Q: The target is a bacterial DUF2958 domain-containing protein.

Target sequence: MKLLSDEQAEKLPPLYATENIATKDKIVKIKFFTPDSNWTWYAVEYDKNEKIFFGFVNGHYPEWGYFSLEELEQIKGPLGLHIERDIHFKEQPFGQIKELQ

Starting minibinder: QNLSEEEKRAIVEELFKIIRRFRKGELSSDEAISELKKILEKVNYEEIREHLVEEAEKYSVSERRVLGKAILKARLAKGSSPFPYAFEVDLN

Modelled complex:
Amino acid sequence: MKLLSDEQAEKLPPLYATENIATKDKIVKIKFFTPDSNWTWYAVEYDKNEKIFFGFVNGHYPEWGYFSLEELEQIKGPLGLHIERDIHFKEQPFGQIKELQ
Amino acid sequence: QNLSEEEKRAIVEELFKIIRRFRKGELSSDEAISELKKILEKVNYEEIREHLVEEAEKYSVSERRVLGKAILKARLAKGSSPFPYAFEVDLN
């Protein structure tokens, strides 16, 4: 399965579009995760040309920043599993994501 | 790589000198990213992250986003990593 469909890419605002929205109120549209580790990516903005997201990464450190679609597509976890999109994740404000509380 | 605290602060100061040139309009966003990349390619982000995040609190969201994008691009230039780093931009 494609990690990001064209339909999903169209739903993400472009880079910088949420710059003036408080962190807790930024709408997370898409969640990616490692099925064989404990990393998650929460996408808020996307640039179709550069294939770069802006969002929250719970990885080595919990931090906001940029991450690459092409890199996510290439990464394999410690058991050789690819990163997956959480098809059950419903878009919601960042501050309301229960698993991050 | 084991950087001293003084070395970490010096690297972070070099990065923010570039950000201040961007603030002044002396560099475009792309030019600033290019200059930042040159420094960031030579350091391990984990070594300077704490100092970088702490100092970044003194800068605007726009300025922090320029730095964050440079961090990603420097990491991509170094080659693939199984787990990408992001950079702290907004904690409101």

A: All structures and effects on binding discussed here are computed predictions, not measurements.

Q: The first trial is Leu76Tyr, in the binder's fourth helix, where leucine rests against target Ser68 and Glu71. What happens?

A: Predicted affinity is lower, so the starting design remains the incumbent, the best so far. The variant cannot be placed reliably on the target, leaving its contacts unknown. The ring may be too bulky here.

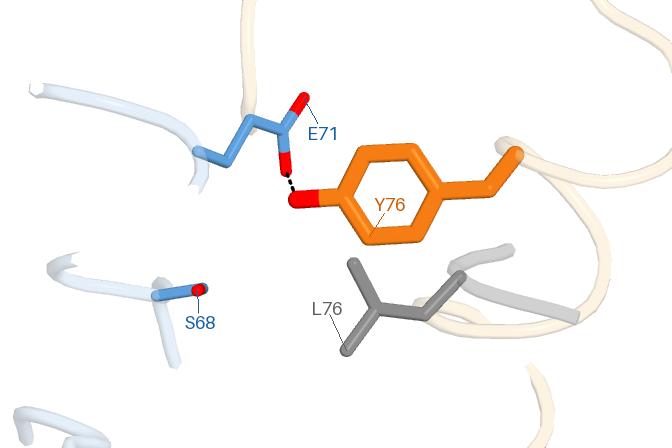
Leu76Tyr near target Ser68 and Glu71, with the old side chain gray, the new one orange and target residues blue. Each close-up shows one of several predicted models, with close polar atoms joined by dashes; the text follows the consensus of the predictions, so the two can differ.

Q: On the same helix, Leu72 packs against target Ile52, Tyr66 and Phe67. What does Leu72Tyr do?

A: It is expected to reduce affinity. Tyrosine keeps target Ile52 and Tyr66 but trades Phe67 for Ser68. Elsewhere, binder Tyr45, Ser62 and Arg65 lose contacts. One possibility is that a hydroxyl sits poorly on this largely nonpolar patch.

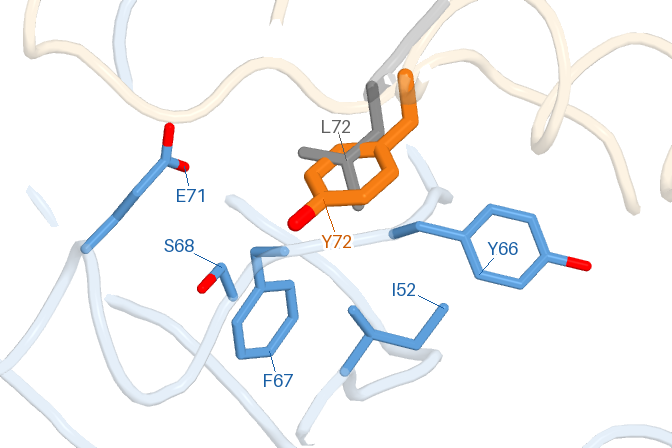
Leu72Tyr beside target Ile52, Tyr66, Phe67 and Ser68.

Q: And Leu72Lys, at that same patch?

A: Predicted affinity is much lower, and no dependable binding arrangement emerges. Burying a charge among hydrophobic side chains is probably costly.

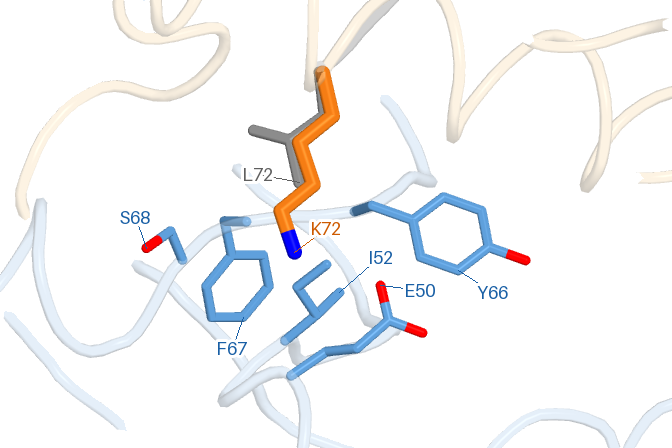
Leu72Lys laid onto the earlier design's pose, near target Ile52, Tyr66 and Phe67.

Q: What about Ile33Val + Leu72Phe + Glu88Leu? Besides that leucine, this changes Ile33 in helix 2, which has no stable target contact, and loop residue Glu88, whose backbone hydrogen-bonds to that of target Trp64.

A: The predicted effect is positive, and all three replacements enter the incumbent. Phe72 covers target Ile52, Tyr66, Phe67 and Ser68, while Val33 and Leu88 make no lasting contact. A larger nonpolar ring plausibly suits the patch, though no replacement is isolated. The contacts that binder Tyr45, Ser62 and Arg65 lose with Leu72Tyr vanish here too, so they hardly explain that earlier result.

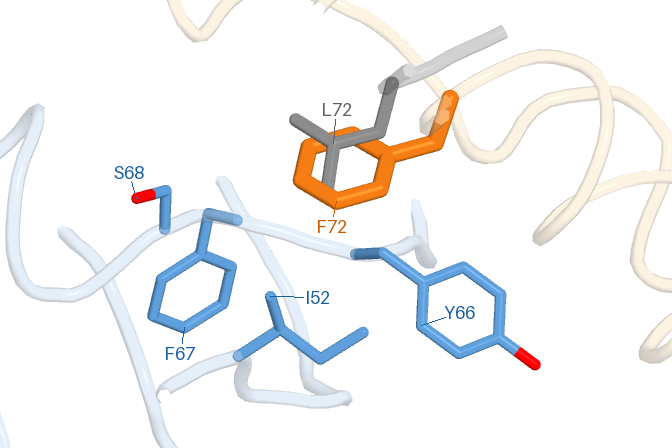
Leu72Phe against target Ile52, Tyr66, Phe67 and Ser68.

Q: Ser62, in helix 4, now only grazes target Glu19. How does Ser62Asn fare?

A: Predicted affinity is lower, so serine stays. Asparagine packs against Glu19, and binder Leu88 and Leu91 reach target Phe54. These added contacts do not explain the decline.

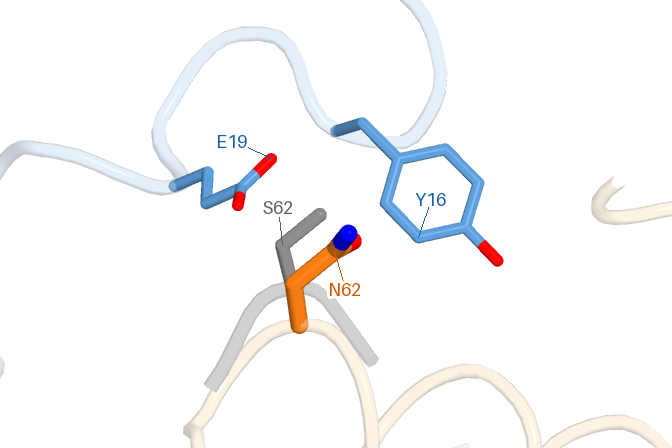
Ser62Asn near target Tyr16 and Glu19.

Q: Binder loop residue Ser80 has no consistent partner on the target. Does Ser80Thr matter?

A: Predicted affinity is essentially unchanged, and the incumbent stands. Threonine finds no partner either, which may be why, although binder Leu91 picks up target Phe54.

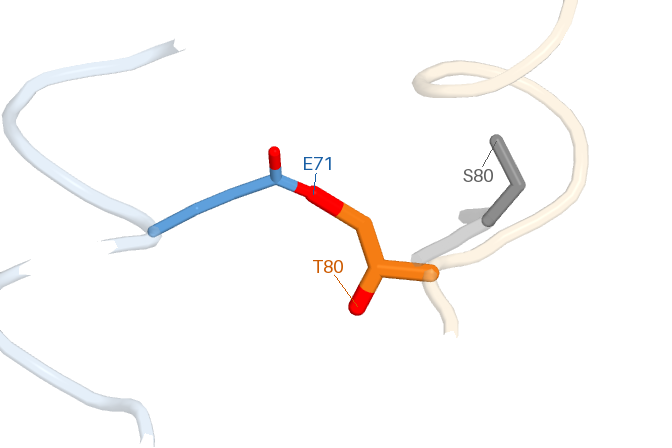
Ser80Thr with target Glu19's fellow acidic residue Glu71.

Q: Lys69, in helix 4, forms a salt bridge with target Glu50 and lies against Ile52 and Tyr66. What comes of Lys69Arg?

A: The predicted effect is negative, and the replacement is dropped. Arginine touches target Tyr16 and Tyr66 but gives up both Ile52 and the salt bridge, while binder Ala86 leaves target Gly65. Its broad charged tip may fit poorly beside the nonpolar Ile52. Conserving charge does not guarantee conserving contacts.

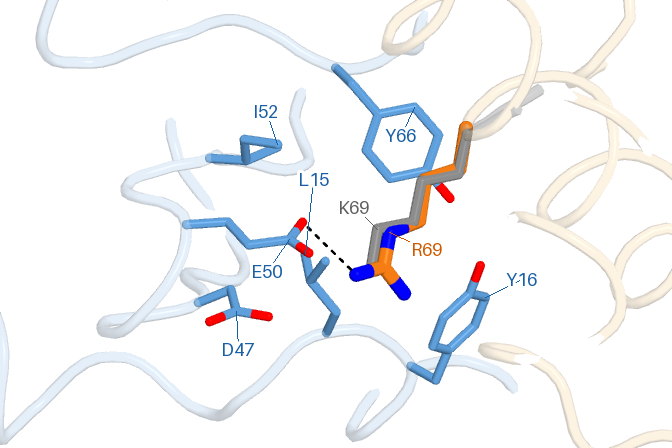
Lys69Arg among target Tyr16, Glu50, Ile52 and Tyr66.

Q: In the binder's loop, Phe83 sits against target Trp39 and Trp41. What about Phe83Tyr?

A: The predicted effect is neutral, so phenylalanine is retained. Tyrosine holds Trp39 but not Trp41, suggesting that either ring serves as long as it meets Trp39.

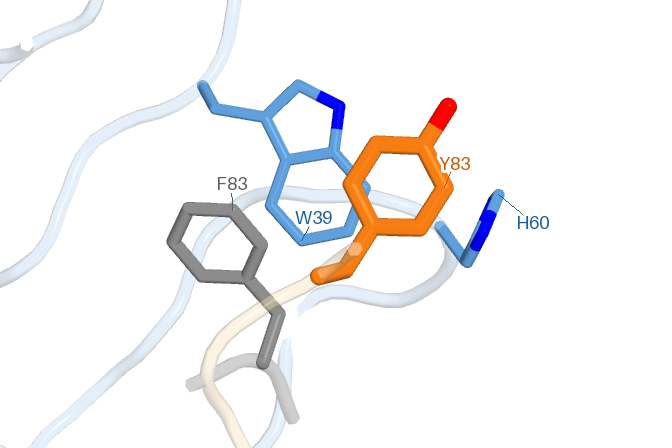
Phe83Tyr near target Trp39 and His60, with the old binder laid onto the new pose.

Q: Further along the loop, Val89 contacts target Phe54. What does Val89Trp bring?

A: It is expected to leave affinity about the same and is not kept. Tryptophan makes no steady contact, but binder Leu91 now packs against Phe54, perhaps compensating.

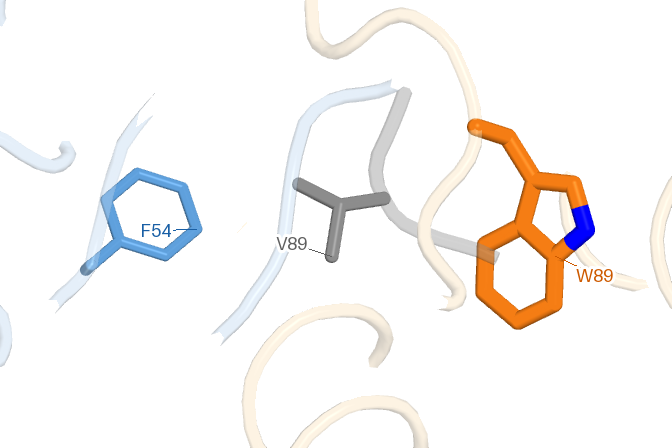
Val89Trp near target Phe54.

Q: Next is Lys69Tyr + Pro82Ile + Ala86Ser. Lys69 engages target Glu50, Ile52 and Tyr66; in the loop, Pro82 brushes target Ile75 and Ala86 rests on target Gly65. What is the result?

A: Predicted affinity hardly moves, and the incumbent stays. Tyr69 loses the salt bridge but packs against target Leu15, Ile52 and Tyr66. Ile82 and Ser86 only skim target Glu71 and Glu63 respectively, and binder Val66 gains target Tyr16. The salt bridge may be dispensable, though opposing effects could be cancelling.

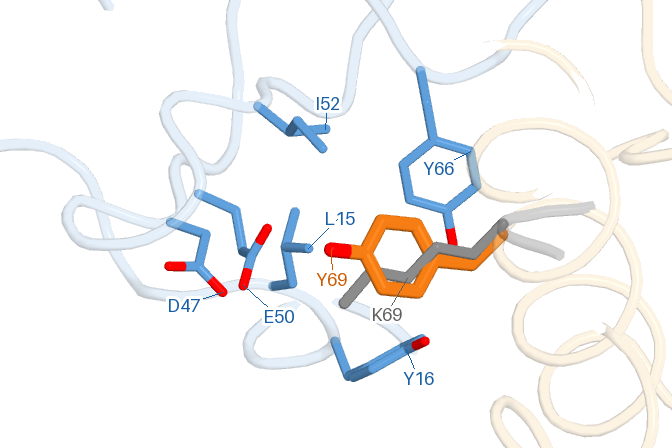
Lys69Tyr among target Leu15, Glu50, Ile52 and Tyr66.

Q: What if that lysine, with the same contacts, is changed alone by Lys69Leu?

A: This is expected to enhance affinity, and it joins the incumbent. Leucine nestles against target Leu15, Ile52 and Tyr66, with no salt bridge. The site apparently values hydrophobic packing over charge pairing, which also fits arginine's decline and the apparent tolerance of tyrosine.

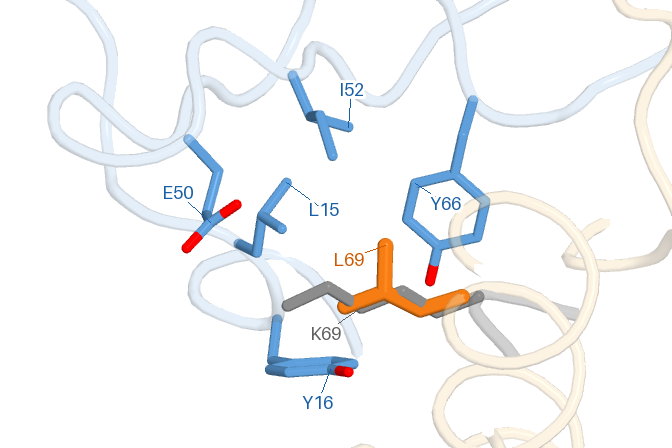
Lys69Leu beside target Leu15, Glu50, Ile52 and Tyr66.

Q: The binder's own Leu52, in helix 3, makes no stable target contact. How does Leu52Tyr turn out?

A: Predicted affinity is higher, making this the incumbent. Tyr52 does not engage the target either, but binder Ser80 now meets target Glu71, and binder Val89 forms a backbone hydrogen bond with target Trp64. The benefit seems indirect, perhaps through how the helices support the loop.

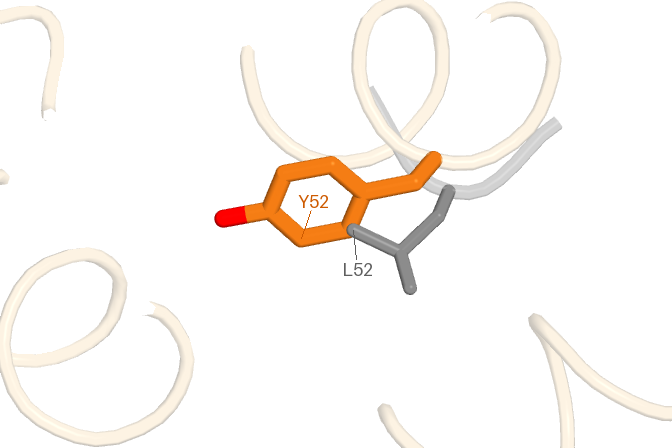
Leu52Tyr, with no target residue close enough to be drawn.

Q: Consider Phe72Ser + Pro84Asn + Val89Ala. Phe72 covers target Ile52, Tyr66, Phe67 and Ser68, and loop residue Pro84 rests on target Trp39. Val89 touches target Phe54 and Tyr66 besides bonding to Trp64. What follows?

A: The predicted effect is strongly negative, and none is kept. Ser72 retains only target Tyr66, while Asn84 and Ala89 just graze target His60 and Trp64 respectively. Binder Val66 and Ser80 lose contacts, though Arg49 and Leu76 gain some. Lost nonpolar packing is the likely cause, but the blame cannot be divided.

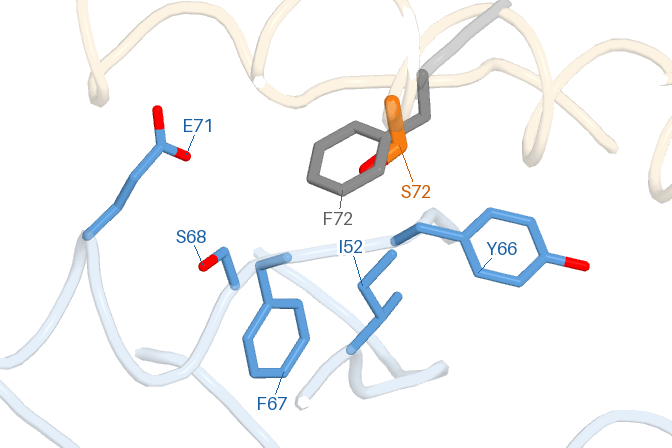
Phe72Ser near target Ile52, Tyr66, Phe67 and Ser68.

Q: Binder Leu76 now lies against target Ile52 and Glu71. What does Leu76Lys do?

A: Predicted affinity is lower, so leucine remains. Lysine only brushes target Ser68, Glu70 and Glu71. Binder Arg75 loses its salt bridge to Glu71, and binder Lys73 and Ser80 lose packing. Together with the tyrosine trial, this suggests a preference for a moderately sized nonpolar side chain, despite the nearby acids.

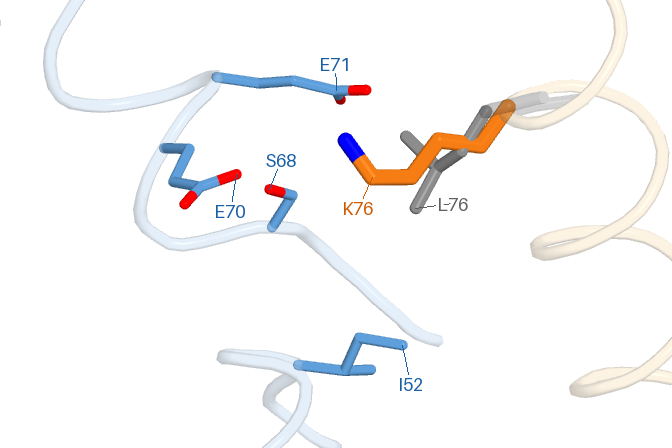
Leu76Lys near target Ile52, Ser68, Glu70 and Glu71.

Q: How about Phe72His + Arg75Leu + Tyr85Phe? Phe72 occupies its hydrophobic patch, Arg75 in helix 4 pairs with target Glu71, and loop residue Tyr85 lightly touches target Tyr66, Phe67 and Glu71.

A: The combination is expected to reduce affinity greatly, and the incumbent holds. His72 keeps target Ile52, Tyr66 and Phe67 but not Ser68, while Leu75 and Phe85 have no steady partners. Binder Ser80, Ala86 and Leu88 lose contacts, as Glu46 and Arg49 gain some around target Tyr61. A more polar ring and the missing Arg75 salt bridge could both contribute, but neither is tested alone.

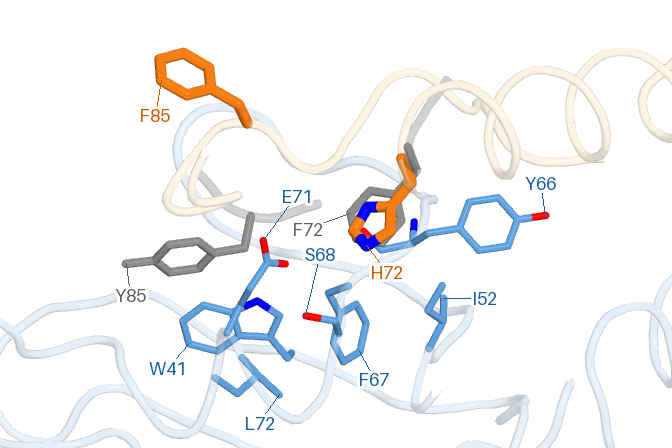
Phe72His + Tyr85Phe near target Ile52, Tyr66, Phe67 and Glu71.

Q: And Arg65Tyr + Lys73His + Leu88Tyr? In helix 4, Arg65 forms a salt bridge with target Glu45, packs against Tyr16 and Phe54, and hydrogen-bonds to Tyr66. Binder Lys73 pairs with target Glu50 and touches Ile52, while binder Leu88 rests on target Glu63.

A: Predicted affinity is far lower, and these replacements are discarded. Tyr65 keeps target Tyr16, Phe54 and a backbone hydrogen bond with Tyr66, and adds Glu19, but the Glu45 bridge is gone. His73 scarcely reaches its former partners, Tyr88 has no stable contact, and binder Val66 leaves target Tyr16. Losing the charge pairs plausibly matters, though individual effects are unresolved.

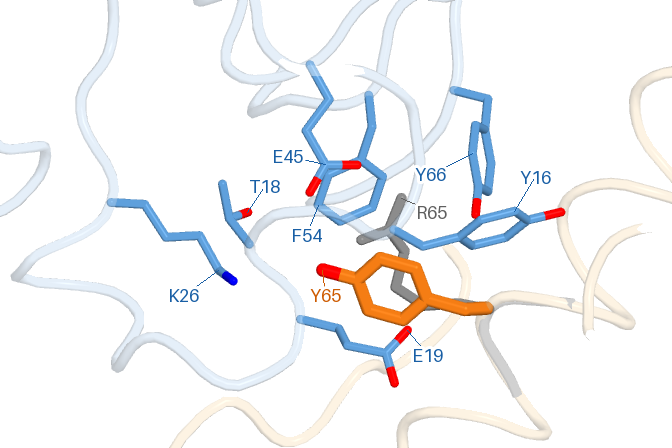
Arg65Tyr among target Tyr16, Glu19, Glu45, Phe54 and Tyr66.

Q: Which design comes out best overall?

A: The one carrying Ile33Val + Leu52Tyr + Lys69Leu + Leu72Phe + Glu88Leu. Its predicted affinity is much higher than the starting design's, and its interface is modelled with confidence.

Final sequence: QNLSEEEKRAIVEELFKIIRRFRKGELSSDEAVSELKKILEKVNYEEIREHYVEEAEKYSVSERRVLGLAIFKARLAKGSSPFPYAFLVDLN

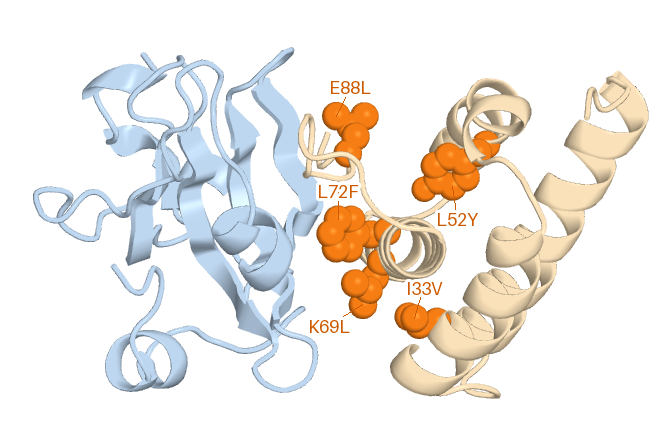
The whole final complex, with the target pale blue, the binder pale orange and side chains that differ from the start as orange spheres.

Q: What does this target want from a binder?

A: The predictions favor a nonpolar face on helix 4, with Leu69, Phe72 and Leu76 gathered around target Ile52, and the first two also covering Tyr66. Around that face, binder Arg65, Lys73 and Arg75 pair with target Glu45, Glu50 and Glu71 respectively. These positive charges look worth keeping, although the evidence comes only from combined replacements.

The binder's loop extends the interface: Phe83 and Pro84 meet target Trp39, Val89 and Leu91 cover target Phe54, and the backbones of Phe87 and Val89 bond to target Tyr66 and Trp64. Single replacements at binder positions 80, 83 and 89 are tolerated without predicted gain, while binder Tyr52 appears to help from outside the interface.

The predictions argue against positive charge at binder positions 69, 72 and 76, tyrosine at 72 or 76, and asparagine at 62. Serine and histidine at 72 are probably best avoided too.